# A minibinder for a DNA packaging protein

The target is a DNA packaging protein: MLTLDVEEVKARIRVDHDFDDDEIEGLIQASEQQIQGAVSGYGQADQFYKDNNLYRLAVINQVGHHYENRSTTSQFQRHNVSQSSLALIQTLRGAYARWKSDASNTE

The starting binder is: PLTKAEAEEIFLDYLDAVQDVLDRFEEDEDFTLREAERELLRLTAEVMDALRDYFDDHPDGPIYYYFHGPVN

This is the structural model for those sequences.
């Protein structure tokens, strides 16, 4: 389930060339899986993530972090989550819990 | 000490503030990803400070999980 377009992500992280498109697409896929795993885990949550601007910002932020650090050799290069991505995951967990509650009550 | 309902109200206020940041990020092309990141980190620090005693008293509650659950 890829919910973000490569060109949209490139515009937001200010990449104006095509040389790294395959890498960026891979980062989007990895970031979506990581964030969804941390927020909803095994839950069926496609409707929560669809058109969800908080989720989109979280993915864009994580991709930007990894893309910026792709050439750095002295950091935790396998670090899965930046501090700002962690804050967004924390926020998404609360929003997801509320979304589940509202969906349950509405039906 | 904070009740569950009071802690939830504080968390919902935090979600509203986050929504304002999201609105700016989507609407204002001059509002950068780095500026949104800075605002989100500030808001998170404020809400965690506001809920610190509640977390100490309720380490197995849902709000605690939102902030301290695993991300690996």
């Amino acid at each position: 389930m890829l919910t973000l377009d490569v060109e949209e992500v490139k515009a937001r992280i200010r990449v104006d060339h095509d040389f790294d498109d395959d890498e960026i697409e891979g980062l989007i896929q990895a970031s979506e899986q990581q964030i969804q795993g941390a927020v909803s885990g095994y839950g069926q949550a496609d409707q929560f993530y669809k058109d969800n601007n908080l989720y989109r910002l979280a993915v864009i932020n994580q991709v930007g972090h990894h893309y910026e650090n792709r050439s750095t050799t002295s950091q935790f290069q396998r670090h899965n989550v930046s501090q700002s991505s962690l804050a967004l995951i924390q926020t998404l967990r609360g929003a997801y819990a509320r979304w589940k509650s509202d969906a349950s009550n509405t039906e | 000490p904070l009740t569950k309902a009071e802690a939830e109200e504080i968390f919902l206020d935090y979600l509203d503030a986050v929504q304002d940041v999201l609105d700016r990020f989507e609407e204002d092309e001059d509002f950068t990803l780095r500026e949104a990141e800075r605002e989100l980190l500030r808001l998170t620090a404020e809400v965690m400070d506001a809920l610190r005693d509640y977390f100490d008293d309720h380490p197995d509650g849902p709000i605690y999980y939102y902030f301290h659950g695993p991300v690996n």

Every structure and binding outcome here is a computed prediction, not a measurement.

## The binder's first two helices

Round 1 swaps in L22A/T44K, and computed binding goes up sharply. The starting binder cannot be placed reliably on the target. Now its A22 nestles against target N53, L54 and L57, while its K44, on helix 2, rests on target A87. A small side chain at 22 may let helix 1 approach closely, though we cannot separate the two swaps. This becomes the parent sequence, on which we build.

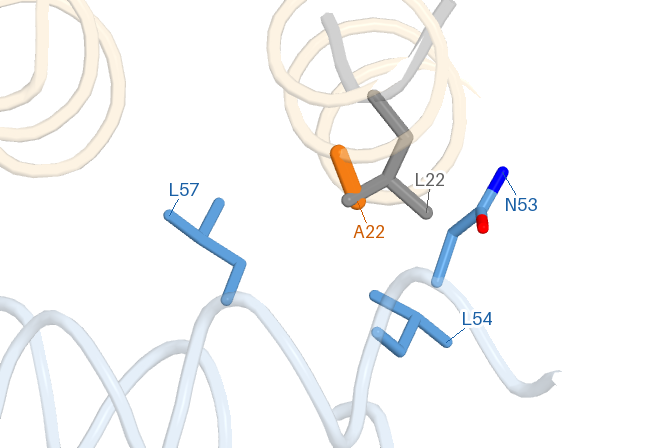
Binder swap L22A, with the old side chain in gray, the new one in orange, and target N53, L54 and L57 in blue. Dashes in these pictures mark polar contacts in a single prediction; the text follows the consensus of the predictions, so the two can differ.

Round 2, L33V/F55M, is favored by the calculation. On helix 2, valine keeps the leucine's contacts with target I60 and N61 and adds I13, while binder E29 gains a backbone hydrogen bond to target R14. Binder position 55 has no lasting contact either way, so a snugger fit at 33 is the likelier explanation, although unproven. Both swaps join the parent sequence.

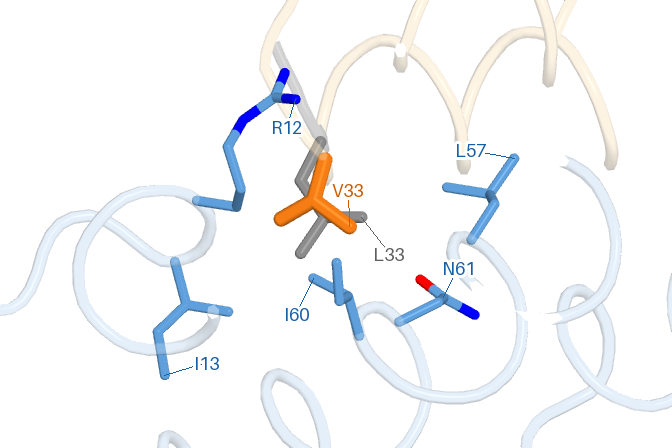
Binder swap L33V among target R12, I13, L57, I60 and N61.

## Around target R12, N53 and I60

In round 3, F25Y/D30A, the modelled interaction gets weaker. Like phenylalanine, tyrosine lies against target R12, L57 and I60, with a backbone hydrogen bond to R12. In the binder's loop, position 30 loses its faint contact with target R14, and E29 loses its backbone bond to that residue. Either the added hydroxyl or a disturbed loop could be responsible, and neither swap is kept.

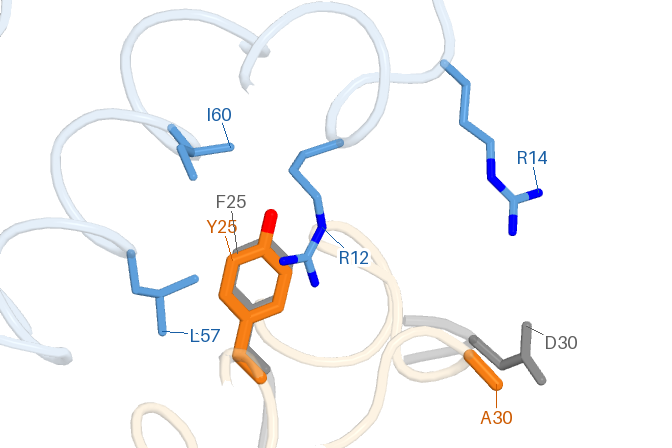
Binder swaps F25Y/D30A with target R12, R14, L57 and I60.

Round 4 brings V33E/L41T, which is predicted to impair binding. Binder position 33 gives up target I13, I60 and N61 and puts a negative charge near target E68. Farther along helix 2, threonine only grazes target Q83 and S84, where leucine sits firmly. Charge repulsion and lost packing plausibly both contribute, and the parent sequence stands.

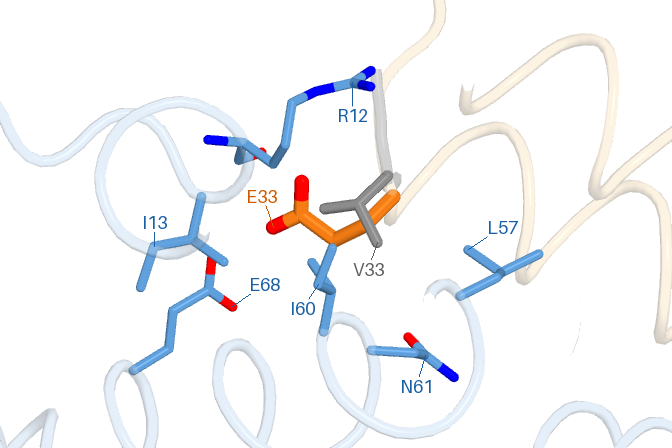
Binder swap V33E with target R12, I13, L57, I60, N61 and E68.

With A22L/D23F in round 5, computed binding goes down steeply. In the parent sequence, A22 fits against target N53, L54 and L57, and binder D23 hydrogen-bonds to N53. The variant has no dependable placement, so we have no new contacts to read. Crowding is a reasonable guess, since the starting binder also carries L22, but replacing the aspartate with a ring may matter too.

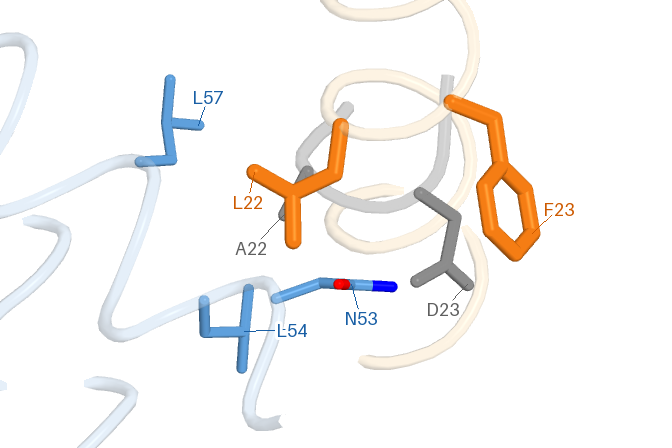
Binder swaps A22L/D23F beside target N53, L54 and L57.

Round 6 gives us E26N/V33A, expected to be a weaker binder. Asparagine hydrogen-bonds to target N53 but cannot replace the glutamate's salt bridge with target R56. Alanine just brushes target R12 and I60, where valine meets I13, I60 and N61. The new hydrogen bond apparently does not repay the loss of charge and nonpolar surface.

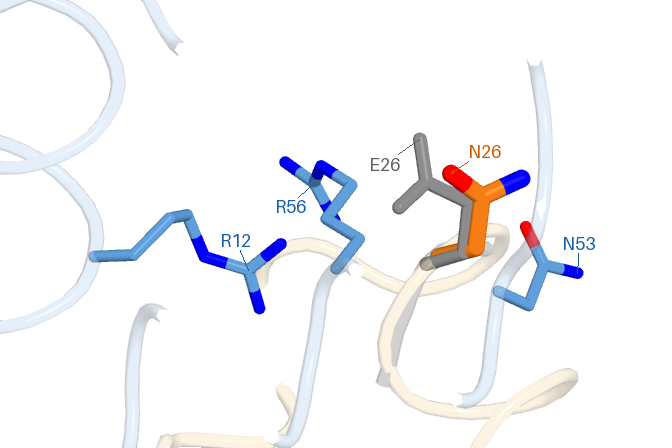
Binder swap E26N near target R12, N53 and R56.

Round 7, V18R/E26S, is strongly disfavored by the calculation. Serine likewise trades the salt bridge to target R56 for a hydrogen bond to N53. Earlier in helix 1, arginine replaces valine's nonpolar contact with target T91 by a hydrogen bond and reaches target A87, while binder A22 slips off target L57. Both rounds that remove E26 suggest its charge is useful, though neither isolates it.

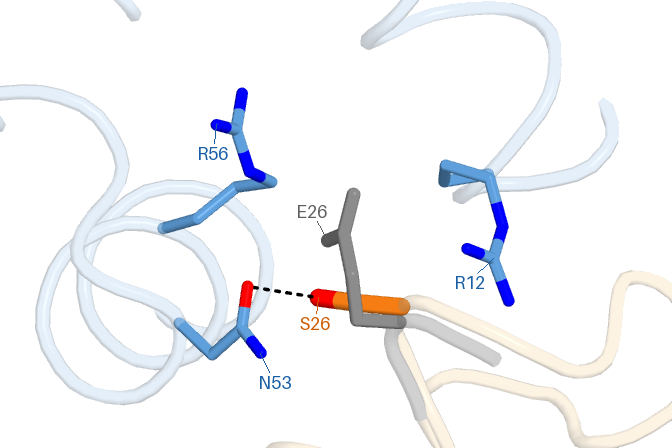
Binder swap E26S near target R12, N53 and R56.

## Contacts with target S84, R12 and R93

In round 8, E37L/V71Q leaves computed binding about the same. Binder E37, on helix 2, hydrogen-bonds to target H65 and S84, whereas leucine simply leans on target N61 and S84. Binder position 71 loses only marginal contacts with target A38 and R93. Elsewhere the binder gains contacts at target T91 and G94 and sheds some at L54, L57 and I60, so the changes may cancel. We keep the parent sequence.

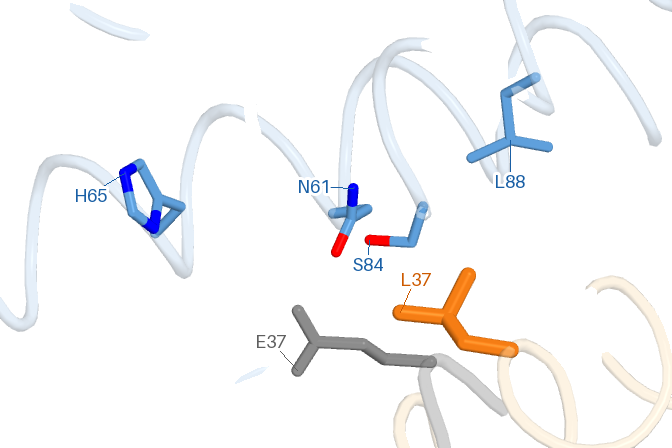
Binder swap E37L with target N61, H65, S84 and L88.

Round 9 introduces F25E/P70D, and the modelled interaction gets much weaker. Glutamate forms a salt bridge with target R12 but loses the ring's contact with target I60, and binder F31 loses its backbone bond to R12. Binder position 70 retains its backbone bond to target R93. I suspect that a charge beside the target's nonpolar L57 and I60 costs more than the salt bridge returns.

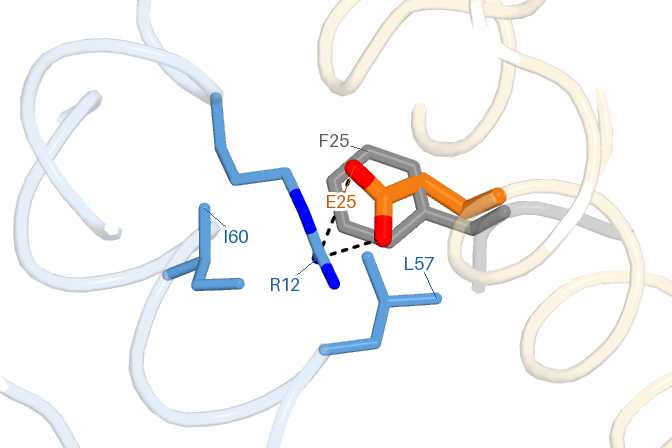
Binder swap F25E against target R12, L57 and I60.

Round 10, E29Y/P70Q, makes little difference to predicted binding. Both positions lie in binder loops. Tyrosine preserves the backbone hydrogen bond to target R14, which needs no particular side chain, and adds contact with target A11 and R12. Glutamine loses the proline's backbone bond to target R93. Gain and loss may balance, and neither swap is carried forward.

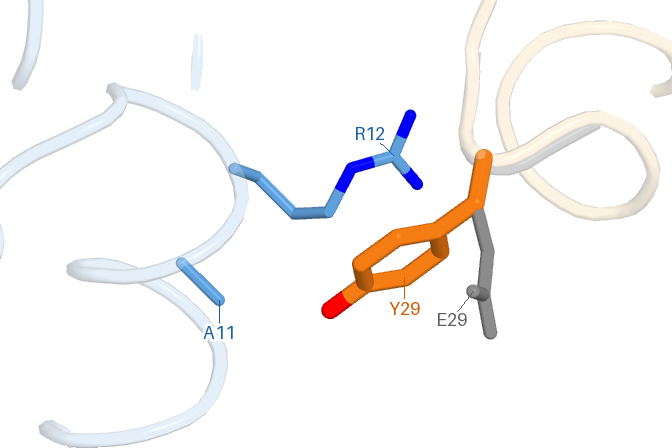
Binder swap E29Y beside target A11 and R12.

## Helix 2 and the target's Q83 to T91 stretch

For round 11 we have E37Y/L41Y, and computed binding falls a long way. Binder Y37 still touches target S84 but lacks the glutamate's hydrogen bonds to target H65 and S84. Binder Y41 finds no consistent partner, whereas leucine covers target Q83 and S84. These rings may be too bulky for this face of helix 2, and new contacts from helix 1 do not rescue the variant.

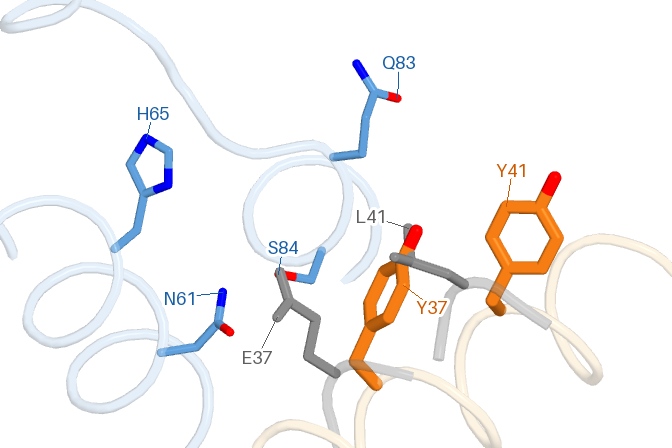
Binder swaps E37Y/L41Y with target N61, H65, Q83 and S84.

Round 12, V18Q/E37Y, is also predicted to impair binding severely. Tyrosine again forfeits the hydrogen bonds to target H65 and S84, while glutamine exchanges valine's packing against target T91 for a hydrogen bond. The shared tyrosine is a natural suspect. But round 7 also pairs a polar residue at binder position 18 with a large drop, so either swap could contribute.

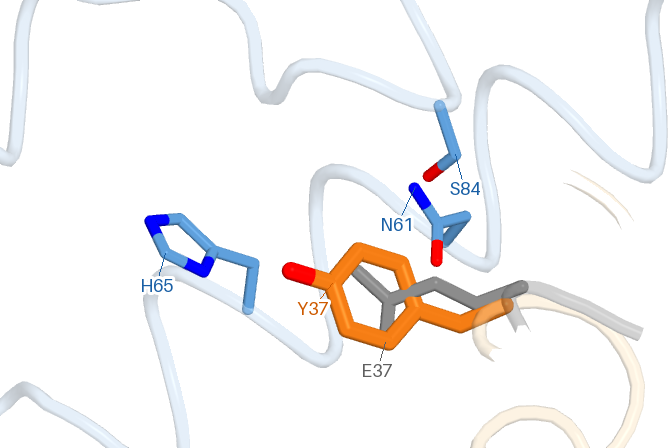
Binder swap E37Y with target N61, H65 and S84.

In round 13, F25L/K44R is disfavored by the calculation. Leucine holds on to target R12 and L57 but falls short of I60. Arginine keeps the hydrogen bond that lysine makes to target Q90, yet no longer lies along A87. Each swap preserves chemical character while losing a packing contact, which suggests that shape matters too.

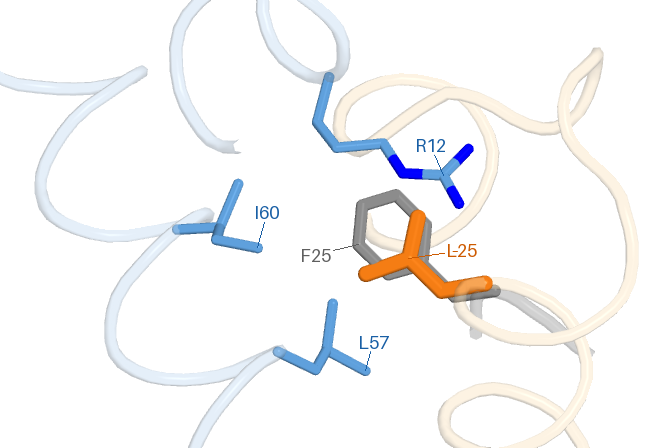
Binder swap F25L against target R12, L57 and I60.

Round 14 makes the swaps E37R/V47A, and computed binding goes down. Arginine gives up the hydrogen bonds to target H65 and S84, but bonds to target N61 and forms a salt bridge with E68. Binder position 47 has no regular target contact before or after. The contacts do not readily explain this result.

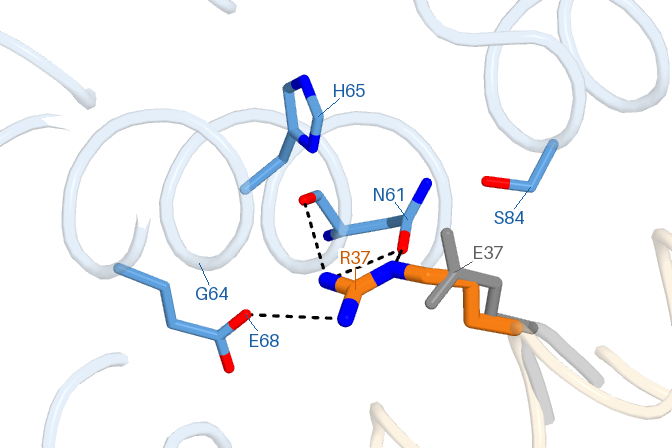
Binder swap E37R among target N61, G64, H65, E68 and S84.

Round 15, A36L/L40K, is expected to give a far weaker binder. In the parent sequence, A36 sits against target L57 and L40 against target L88, but the variant cannot be positioned with any certainty. Leucine may overfill the alanine's space, and lysine would bring a charge into a nonpolar contact.

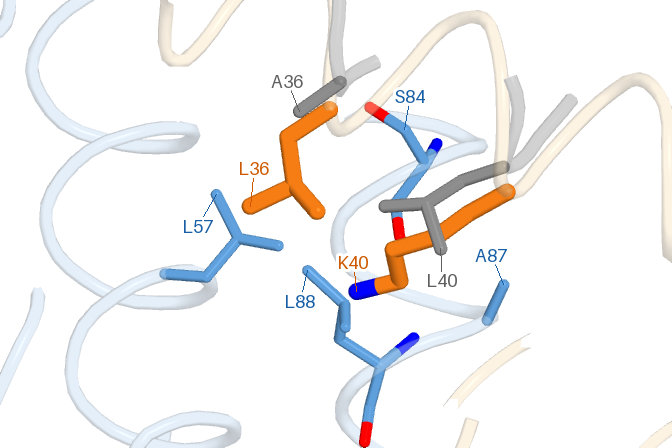
Binder swaps A36L/L40K, laid onto the parent sequence's pose, with target L57, S84, A87 and L88.

Round 16 brings E37Q/L40V, and the modelled interaction gets much stronger. Glutamine hydrogen-bonds to target N61 in place of H65 and S84, and rests against both N61 and S84. Valine keeps the contact with target L88 using less bulk. On helix 1, binder F11 now meets target G94, and binder Y14 touches and hydrogen-bonds to target T91, although some packing at target L54, R56 and I60 is lost. The helices may be settling into a better fit, but round 8 shows the same helix 1 gains without a benefit. Neither swap can take sole credit, and both enter the parent sequence.

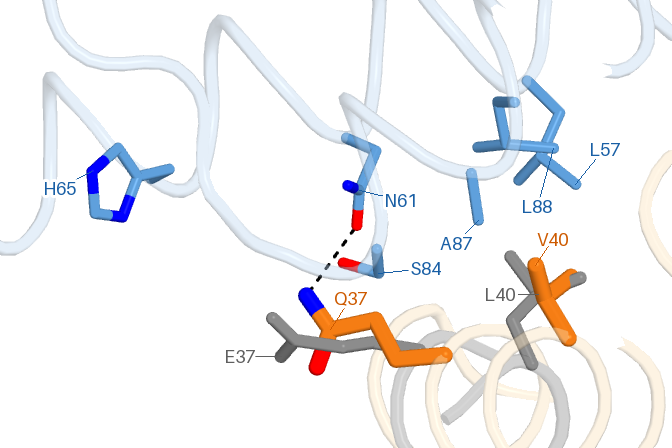
Binder swaps E37Q/L40V with target L57, N61, H65, S84, A87 and L88.

## Along helix 1, from target R12 to R98

Round 17, F25H/K44E, is heavily disfavored by the calculation. Histidine retains the phenylalanine's contacts and adds a hydrogen bond to target R12. Glutamate loses the lysine's bond to target Q90 and only skims Q83 and A87, while binder F11, Y14 and L15 lose packing against target G94, T91 and A95, respectively. The charge reversal looks the more disruptive change, though a more polar ring at 25 may also cost something.

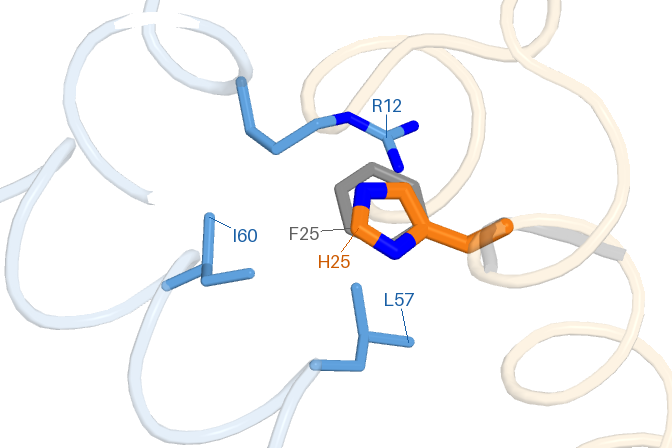
Binder swap F25H against target R12, L57 and I60.

With D16A/V18L in round 18, computed binding holds roughly level. Alanine removes the salt bridge to target R98, and binder L12 replaces L15 against that arginine. Leucine at 18 touches target T91 as valine does. The salt bridge may be dispensable, or the larger leucine may offset its loss. The parent sequence stays unchanged.

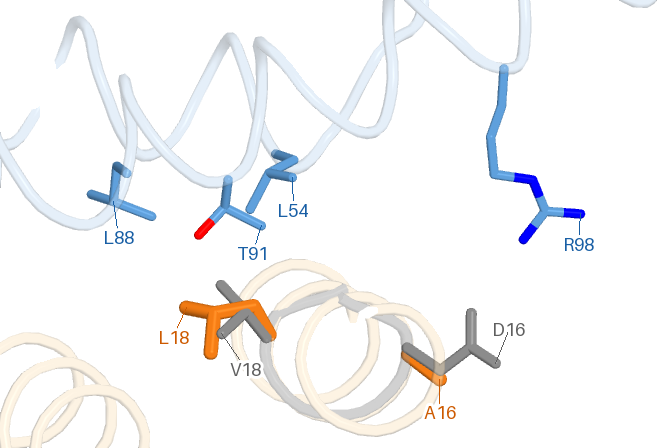
Binder swaps D16A/V18L with target L54, L88, T91 and R98.

## The interface as a whole

The best design overall comes from round 16. It carries L22A/L33V/E37Q/L40V/T44K/F55M and is predicted to bind far more strongly than the start.

Its sequence is: PLTKAEAEEIFLDYLDAVQDVADRFEEDEDFTVREAQREVLRLKAEVMDALRDYMDDHPDGPIYYYFHGPVN

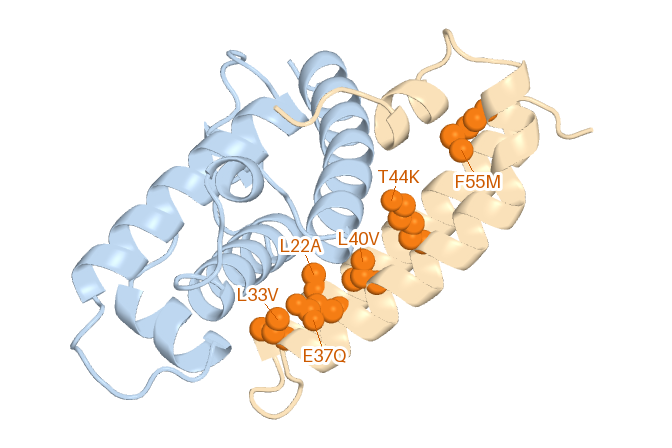
The whole final complex, with the target in pale blue, the binder in pale orange, and side chains that differ from the start as orange spheres.

So what does this target want? Because the swaps come in pairs, preferences at single positions remain inferences. On binder helix 1, the predictions favor a small A22 against target N53, L54 and L57, a phenylalanine at 25 spanning target R12, L57 and I60, and an acidic E26 for target R56. They also favor a nonpolar valine or leucine at 18, facing target T91.

On helix 2, they favor compact nonpolar side chains at binder positions 33, 36 and 40, glutamine at 37 for target N61, leucine at 41 for target Q83 and S84, and lysine at 44 for target A87 and Q90. Binder Y65, Y66 and F67 on helix 3, with the following loop, add packing and backbone hydrogen bonds around target Q90 to A97, though these aromatic residues are never varied.

The predictions argue against bulk at binder positions 22, 23 and 36, tyrosine at 37 or 41, charge at 25, 33 or 40, and an acid at 44. Across this surface they tend to favor keeping a close nonpolar fit over trading it for another hydrogen bond or salt bridge.